Side-chain substitutions in a minibinder for an FkbM family methyltransferase

The starting design is a helical minibinder of 63 residues. It lays its first helix against a mostly helical surface of its target, an FkbM family methyltransferase from an unclassified Methylobacterium.

Target sequence, possibly a single domain of the protein: METQFLKVFKSILDVRESLDASIRDIKGVLNPGRDGHGDQVDFLIYAARRAALSNAQLLQDLWVLYELGQKRNGYFVELGACDGSTLSNTLLLEEVFGWQGAVAEPARIWHDKLRAKRTCFITDRCVYTEDGAKLPFNETPEAEFSTLDALSYADLHAGRRRSGVRYDVETVTLRSFLRAADAPRQIEYLSIDTEGSEYDILRDFDFAEYDIRLLTVEHNYTDRRNDICDLMQRNRYRRKFEAFSMFDDWYVKG

Starting binder sequence: MTAAEIKKAIIETKLQIFDTYTLQFQDDKDGEDETPAGIARNAEWNKRLAELQARLEYLKSQL

Here is the predicted structure of the unmutated complex.
């Protein structure tokens, strides 16, 4: 306890010091005694310097920029876009780096804010396993945890979902969503945070039809994490930075 | 400045911040951060970053 308090207090003192001095201290802890540093340390330094410019909860937008050399004018896809700005994995890409893209958000509570904030293609359809189904959707009081009603009790947030408002949403497959958006065959980044349906959405997707370079897939520590990892490996993706990607797994093609 | 002009200036300022950090990162990778020339460059870049960050806050306050 006392050691953690001192660490927090030192972190406060470090805010008064230059960012470079703080980065040197991070390097000393993570890569002691080395002349250079590896990919993980490189990304952590990249992200630490730019963290205030990120919108994303786990700095996924900065990870995408790091992996792609701050590429301008890429293409993103985001499933679970919410209001289009708070904790968005793609707003920085669209707004600052000029990317185009497609986002999906079935929760009605977000639609006005999302359409006001974003200029990319927006659907209110629920991306899922089939086209044109009407399925009960559970919009929770903490609406960022909304999901299909059948999935409401499968993860760490199940208690929050017991008091949600239910209504039907129309479904679309990931393939049909991309076609409706007129998405290019090369997609730089796909963000999937649908609160329980991630494996089901990806299981039947043809990764040969669309060349997706990077993915972030929320697993929330569910049993589906291993199924998603196996699926992605069969499609020639590798996980990166699993030491700190927390409730996400981050995938790179090749 | 119009709202559209302010938003454009915010984007440009953010991009300049990204670019300046990239210069610091390249010196780190090249082992230049502890040489006299590298220390001088870093001091100049830190001054530029402070100016860019102040500009960003000013522009945001105008919306």
């Amino acid at each position: 306890m006392e050691t953690q308090f001192l660490k927090v207090f030192k972190s406060i003192l470090d805010v008064r010091e230059s960012l470079d001095a703080s980065i040197r201290d991070i390097k000393g802890v993570l890569n002691p005694g080395r002349d250079g540093h590896g990919d993980q340390v490189d990304f952590l330094i990249y992200a630490a310097r730019r963290a205030a410019l990120s919108n994303a909860q786990l700095l996924q937008d900065l990870w995408v920029l790091y992996e792609l050399g701050q590429k301008r004018n890429g293409y993103f896809v985001e499933l679970g876009a919410c209001d289009g700005s708070t904790l968005s994995n793609t707003l920085l890409l669209e707004e600052v780096f000029g990317w185009q893209g497609a986002v999906a958000e079935p929760a009605r509570i977000w639609h006005d804010k999302l359409r006001a904030k974003r200029t990319c293609f927006i659907t209110d359809r629920c991306v899922y396993t089939e086209d044109g189904a009407k399925l009960p959707f559970n919009e929770t009081p903490e609406a960022e945890f909304s999901t299909l009603d059948a999935l409401s009790y499968a993860d760490l947030h199940a208690g929050r979902r017991r008091s949600g408002v239910r209504y039907d949403v129309e479904t679309v497959t990931l393939r049909s969503f991309l076609r409706a958006a007129d998405a290019p065959r090369q997609i730089e980044y796909l963000s999937i945070d649908t609160e329980g349906s991630e494996y089901d959405i990806l299981r039947d997707f043809d990764f040969a039809e669309y060349d997706i370079r990077l993915l972030t897939v929320e697993h929330n520590y569910t049993d589906r994490r291993n199924d998603i990892c196996d699926l992605m490996q069969r499609n020639r993706y590798r996980r990166k930075f699993e030491a700190f990607s927390m409730f996400d797994d981050w995938y790179v093609k090749g | 400045m119009t709202a559209a002009e302010i938003k454009k200036a915010i984007i440009e300022t953010k991009l300049q911040i990204f670019d300046t950090y990239t210069l610091q990162f390249q010196d780190d990778k090249d082992g230049e951060d502890e040489t006299p020339a590298g220390i001088a460059r870093n001091a100049e870049w830190n001054k530029r970053l402070a100016e860019l960050q102040a500009r960003l806050e000013y522009l945001k306050s105008q919306l």

The binder's Ile11, Lys14 and Leu15 gather around target Val96. Further along, the binder's Phe18 sits among largely nonpolar side chains, Tyr21 and Thr22 meet the target's Arg49 and Arg50, and binder Phe25 rests on target Asp42. All structures and binding effects here are predicted by computation, not measured. Each round modifies the best design so far.

Round 1 combines L15W and T22D. Binder Leu15 lies against target Val96 and Phe97, while Thr22 hydrogen-bonds to target Arg50. The pair is expected to weaken binding and is dropped. The tryptophan touches target Arg72 and Phe97 but leaves Val96, and the aspartate only grazes Arg50 and Gln70. Either the shifted packing or the lost hydrogen bond could be responsible.

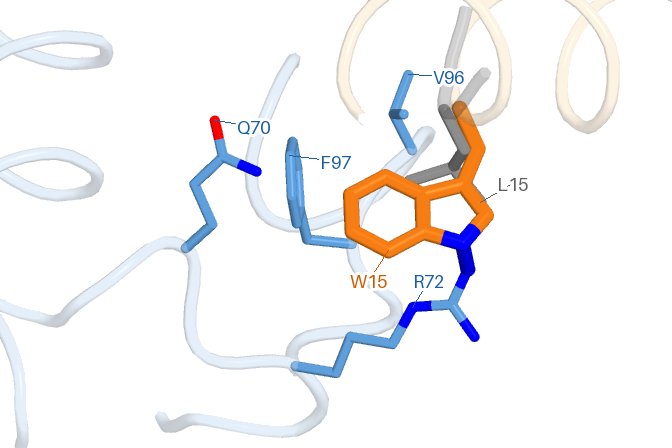
L15W is shown with the old side chain in gray, the new one in orange, and target Gln70, Arg72, Val96 and Phe97 in blue. These views use one predicted model apiece and draw its polar contacts as dashes; some don't hold up in repeat predictions, and the text doesn't count them.

Round 2 pairs Y21K with D33W. Binder Tyr21 rests on target Arg49 and Arg50 and hydrogen-bonds to the Arg49 backbone, while Asp33, in a binder loop, brushes target Lys27. Predicted binding after these substitutions is sharply reduced, so the starting design stays. The variant cannot be placed reliably on the target. A lysine beside two arginines plausibly brings repulsion, though the tryptophan may also contribute.

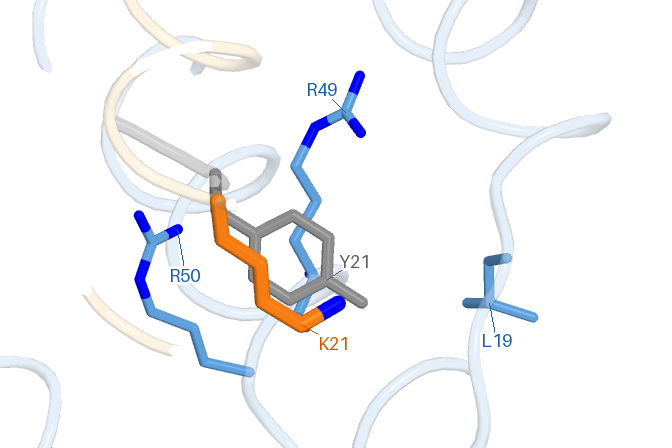
Y21K is shown with target Leu19, Arg49 and Arg50.

Round 3 makes T22E and D33A, replacing the threonine bonded to target Arg50 and the aspartate near target Lys27. The variant gives a predicted gain in affinity, and both substitutions are carried forward. Glu22 forms a salt bridge with target Arg50, while Ala33 has no lasting contact. Glutamate may reach the arginine better than the shorter aspartate does, but the gain cannot be assigned to either substitution alone.

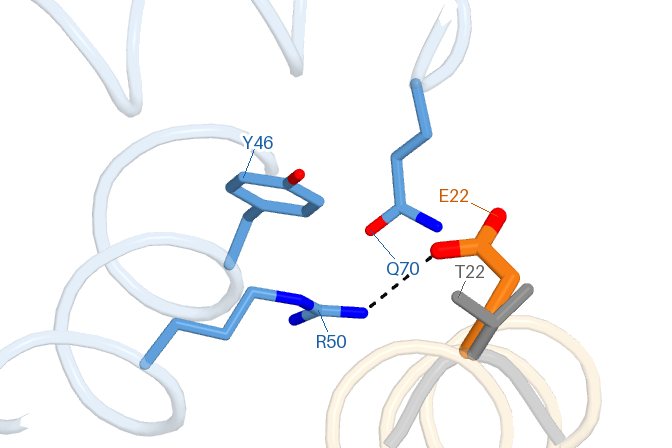
T22E is shown with target Tyr46, Arg50 and Gln70.

Round 4 combines Y21K and Q24W. Here binder Tyr21 contacts target Leu19, Arg49 and Arg50, and Gln24 just reaches Arg49. When the pair is modeled, the complex is strongly destabilized, and neither change is kept. No dependable binding arrangement emerges. Both variants carrying Lys21 behave this way, which casts suspicion on exchanging the ring for a positive charge, although Y21K is not tested alone.

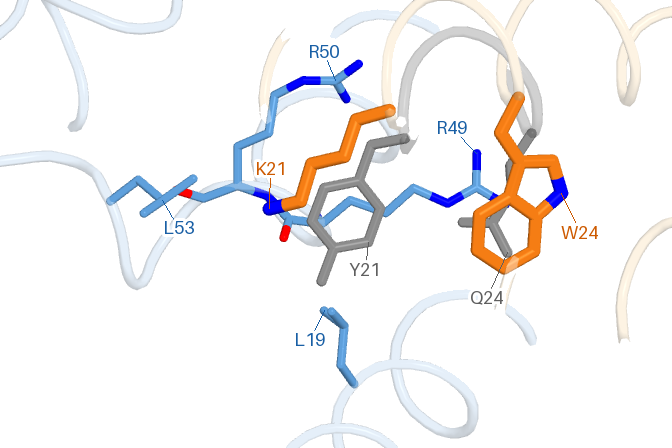
The Y21K, Q24W variant is laid onto the earlier design's pose beside target Leu19, Arg49, Arg50 and Leu53.

Round 5 tries I11N, where the isoleucine leans on target Val96. Were the binder to take on this substitution, the predicted result would be an improvement in binding, so it joins the best design so far. Asn11 touches target Glu95 as well as Val96, and binder Glu22 gains contact with target Gln70. A polar amide may suit a site bordered by a charged residue better than a hydrocarbon does.

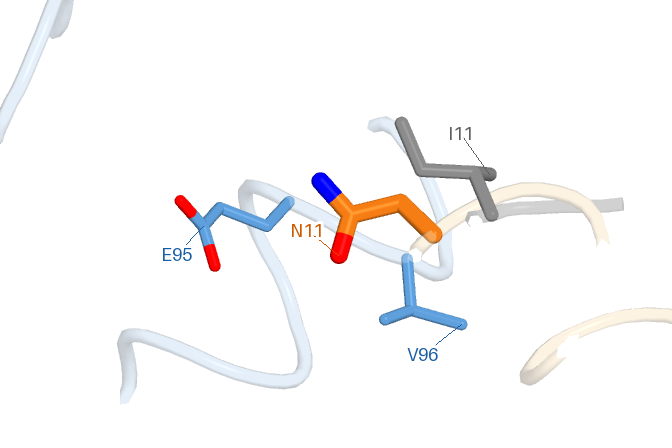
I11N is shown with target Glu95 and Val96.

Round 6 makes L15I, at a leucine that now touches target Arg72, Val96 and Phe97. L15I is expected to weaken binding, and leucine stays. Isoleucine keeps the same neighbors, but binder Glu22 loses contact with target Gln70. Since the two side chains are isomers, shape is the likely cause: branching next to the backbone may alter how the helix sits.

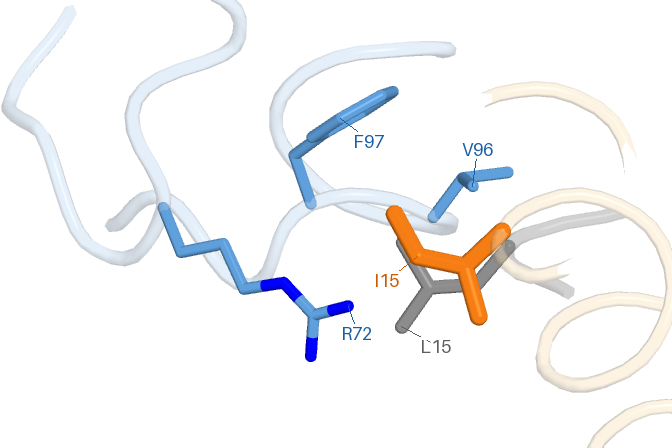
L15I is shown with target Arg72, Val96 and Phe97.

Round 7 makes L56I in the binder's second helix, where Leu56 has no persistent contact with the target. Predicted binding after L56I is essentially unchanged, and the substitution is not adopted. Isoleucine also makes no lasting contact, which probably explains why the swap matters so little.

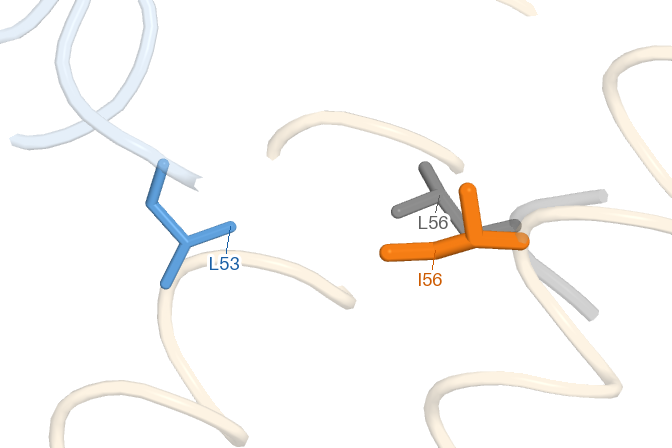
L56I is shown with target Leu53.

Round 8 tries L15V, shortening the side chain that meets target Arg72, Val96 and Phe97. The variant gives a large predicted loss of affinity and is set aside. Valine reaches only Val96, and binder Glu22 again parts from target Gln70. Valine shares isoleucine's early branching and also seems too short to span this patch.

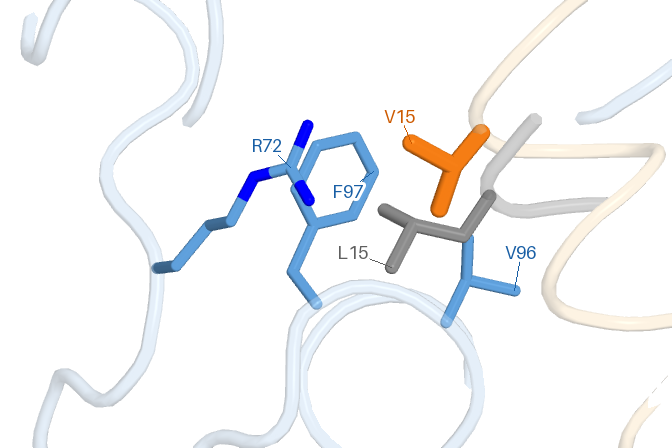
L15V is shown with target Arg72, Val96 and Phe97.

Round 9 combines F18I and Y21F. Binder Phe18 is surrounded by target Arg50, Leu53, Leu62, Leu65, Gln70, Leu92 and Phe97, while Tyr21 lies on target Arg49 and Arg50. When these substitutions are modeled, the complex is greatly destabilized, so both are dropped. Ile18 retains only Leu53 and Phe97, whereas Phe21 still covers both arginines. An underfilled pocket is the likelier cause, though the missing tyrosine hydroxyl could also matter.

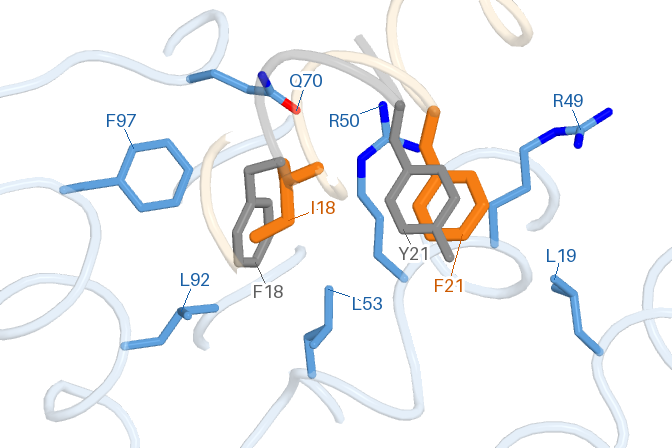
F18I and Y21F are shown with target residues including Arg49, Arg50, Leu53, Leu92 and Phe97.

Round 10 makes E22A, at the glutamate that pairs with target Arg50 and touches Gln70. Were the binder to take on E22A, the predicted result would be little change in binding, and Glu22 stays. Alanine only skims those residues, so the salt bridge appears to add little, perhaps because pairing charges costs them some hydration. The gain in round 3 may therefore owe something to removing binder Thr22 or Asp33.

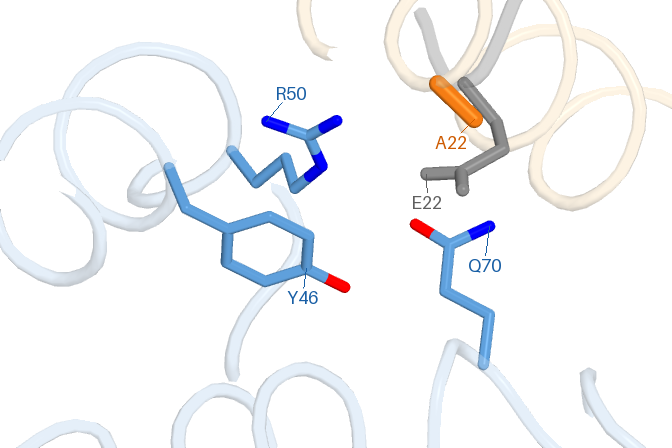
E22A is shown with target Tyr46, Arg50 and Gln70.

Round 11 tries D28Y, replacing an aspartate that forms a salt bridge with target Arg49. D28Y is expected to improve binding and is carried forward. Tyr28 gives up the bridge, hydrogen-bonds to target Asp42, and lies against both Asp42 and Ile45. A ring that covers nonpolar surface while offering a polar group probably gains more here than the charge pair does.

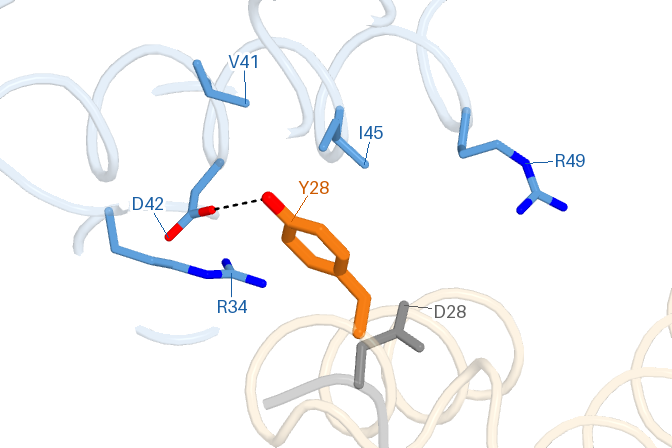
D28Y is shown with target Arg34, Val41, Asp42, Ile45 and Arg49.

Round 12 makes F18W. Binder Phe18 occupies the same pocket as before, and its backbone now hydrogen-bonds to target Gln70. Predicted binding after F18W is greatly reduced, so phenylalanine stays. Tryptophan keeps the pocket neighbors but lacks that hydrogen bond. Binder Tyr21 loses its bond to the target's Arg49 backbone and meets Leu53, while binder Asn11 trades contact with target Val96 for a bond to the Glu95 backbone. These scattered changes suggest that the larger ring displaces the helix.

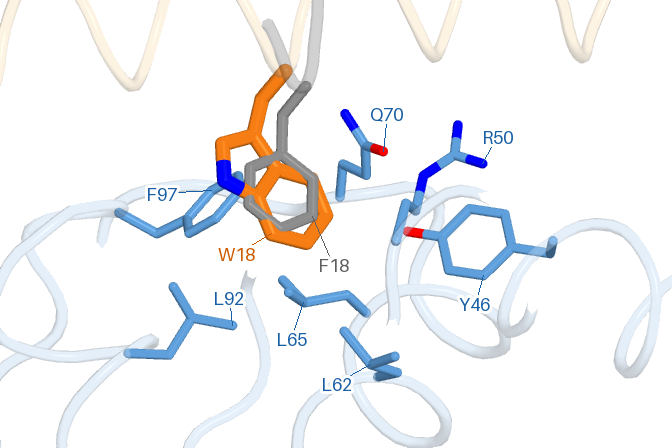
F18W is shown with target residues including Leu62, Leu65, Gln70, Leu92 and Phe97.

Round 13 tries F18R, at the same ring among the target's leucines and Phe97. The variant gives a large predicted loss of affinity and is discarded. Its position on the target is too uncertain for contacts to be read. Burying a charge in a nonpolar pocket next to target Arg50 would presumably be costly.

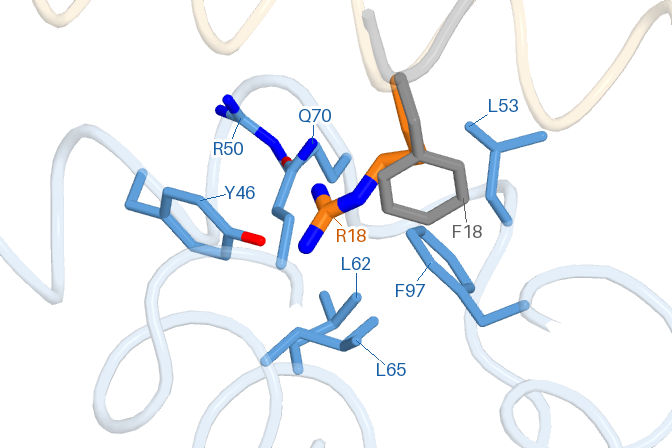
The F18R variant is laid onto the earlier design's pose, with target residues including Arg50, Leu53, Leu62, Leu65 and Phe97.

Round 14 applies L15V to the design that now carries Tyr28, where Leu15 still touches target Arg72, Val96 and Phe97. When L15V is modeled, the complex is destabilized, though less severely than in round 8, and leucine is retained. Valine again meets only Val96, consistent with insufficient reach. The contacts at this position do not explain the milder penalty.

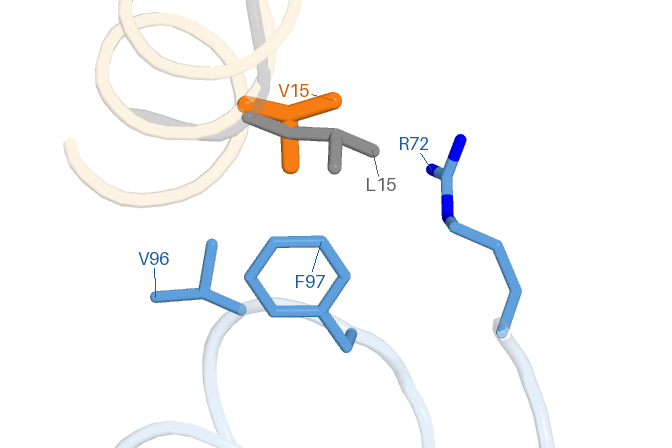
L15V is shown beside target Arg72, Val96 and Phe97.

Round 15 pairs F18V with D19E. Binder Phe18 fills its pocket, and binder Asp19 forms a salt bridge with target Arg72. Were the binder to take on both, the predicted result would be weaker binding, so neither is kept. Glu19 preserves the bridge. Val18 keeps the backbone bond to target Gln70 but rests only on Leu53 and Phe97, and binder Tyr21 loses hydrogen bonds to target Arg49 and Arg50. Poor pocket filling is again a plausible cause, although the substitutions are not separated.

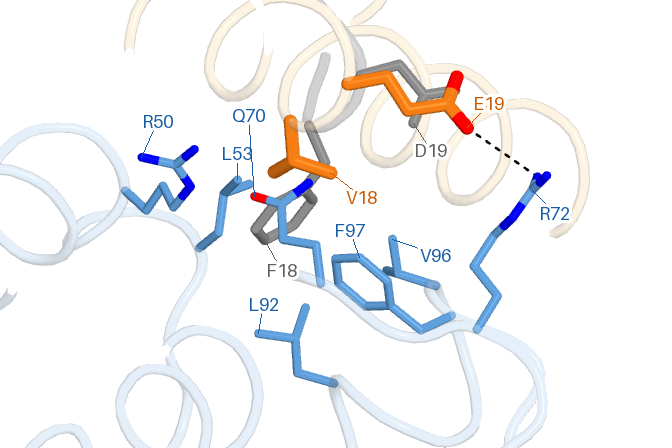
F18V and D19E are shown with target residues including Arg50, Leu53, Gln70, Arg72 and Phe97.

The best design overall is the variant from round 11, carrying I11N, T22E, D28Y and D33A. It is predicted to bind far better than the start, and its interface is modeled with confidence.

Final binder sequence: MTAAEIKKAINETKLQIFDTYELQFQDYKDGEAETPAGIARNAEWNKRLAELQARLEYLKSQL

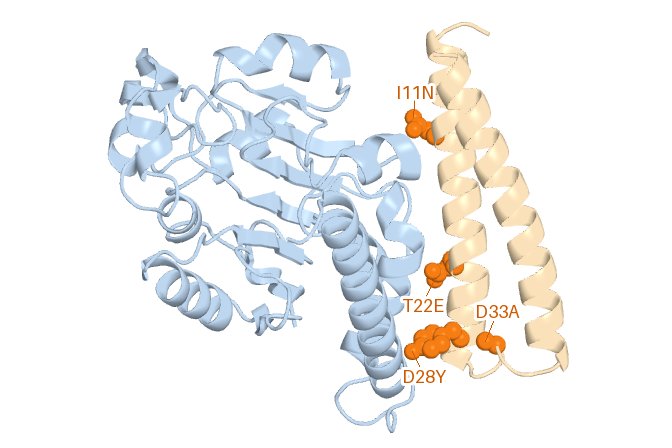
The whole final complex is shown with the target in pale blue, the binder in pale orange, and the side chains that differ from the start as orange spheres.

For this target, the predictions favor a helix anchored by binder Phe18, Leu15 and probably Tyr21. Position 18 is best served by phenylalanine: tryptophan and arginine fare much worse, and variants carrying isoleucine or valine also fall behind. Position 15 favors leucine's reach and shape across target Arg72, Val96 and Phe97 over side chains that branch near the backbone. At position 21, the predictions support keeping tyrosine against target Arg49 and Arg50 and avoiding lysine, though this rests on paired substitutions.

Around that core, they favor a small polar residue, asparagine, at binder position 11 beside target Glu95, and tyrosine at position 28 against target Asp42 and Ile45. Binder position 22 accepts glutamate or alanine about equally, so a well-fitted side chain appears to count for more here than an added salt bridge.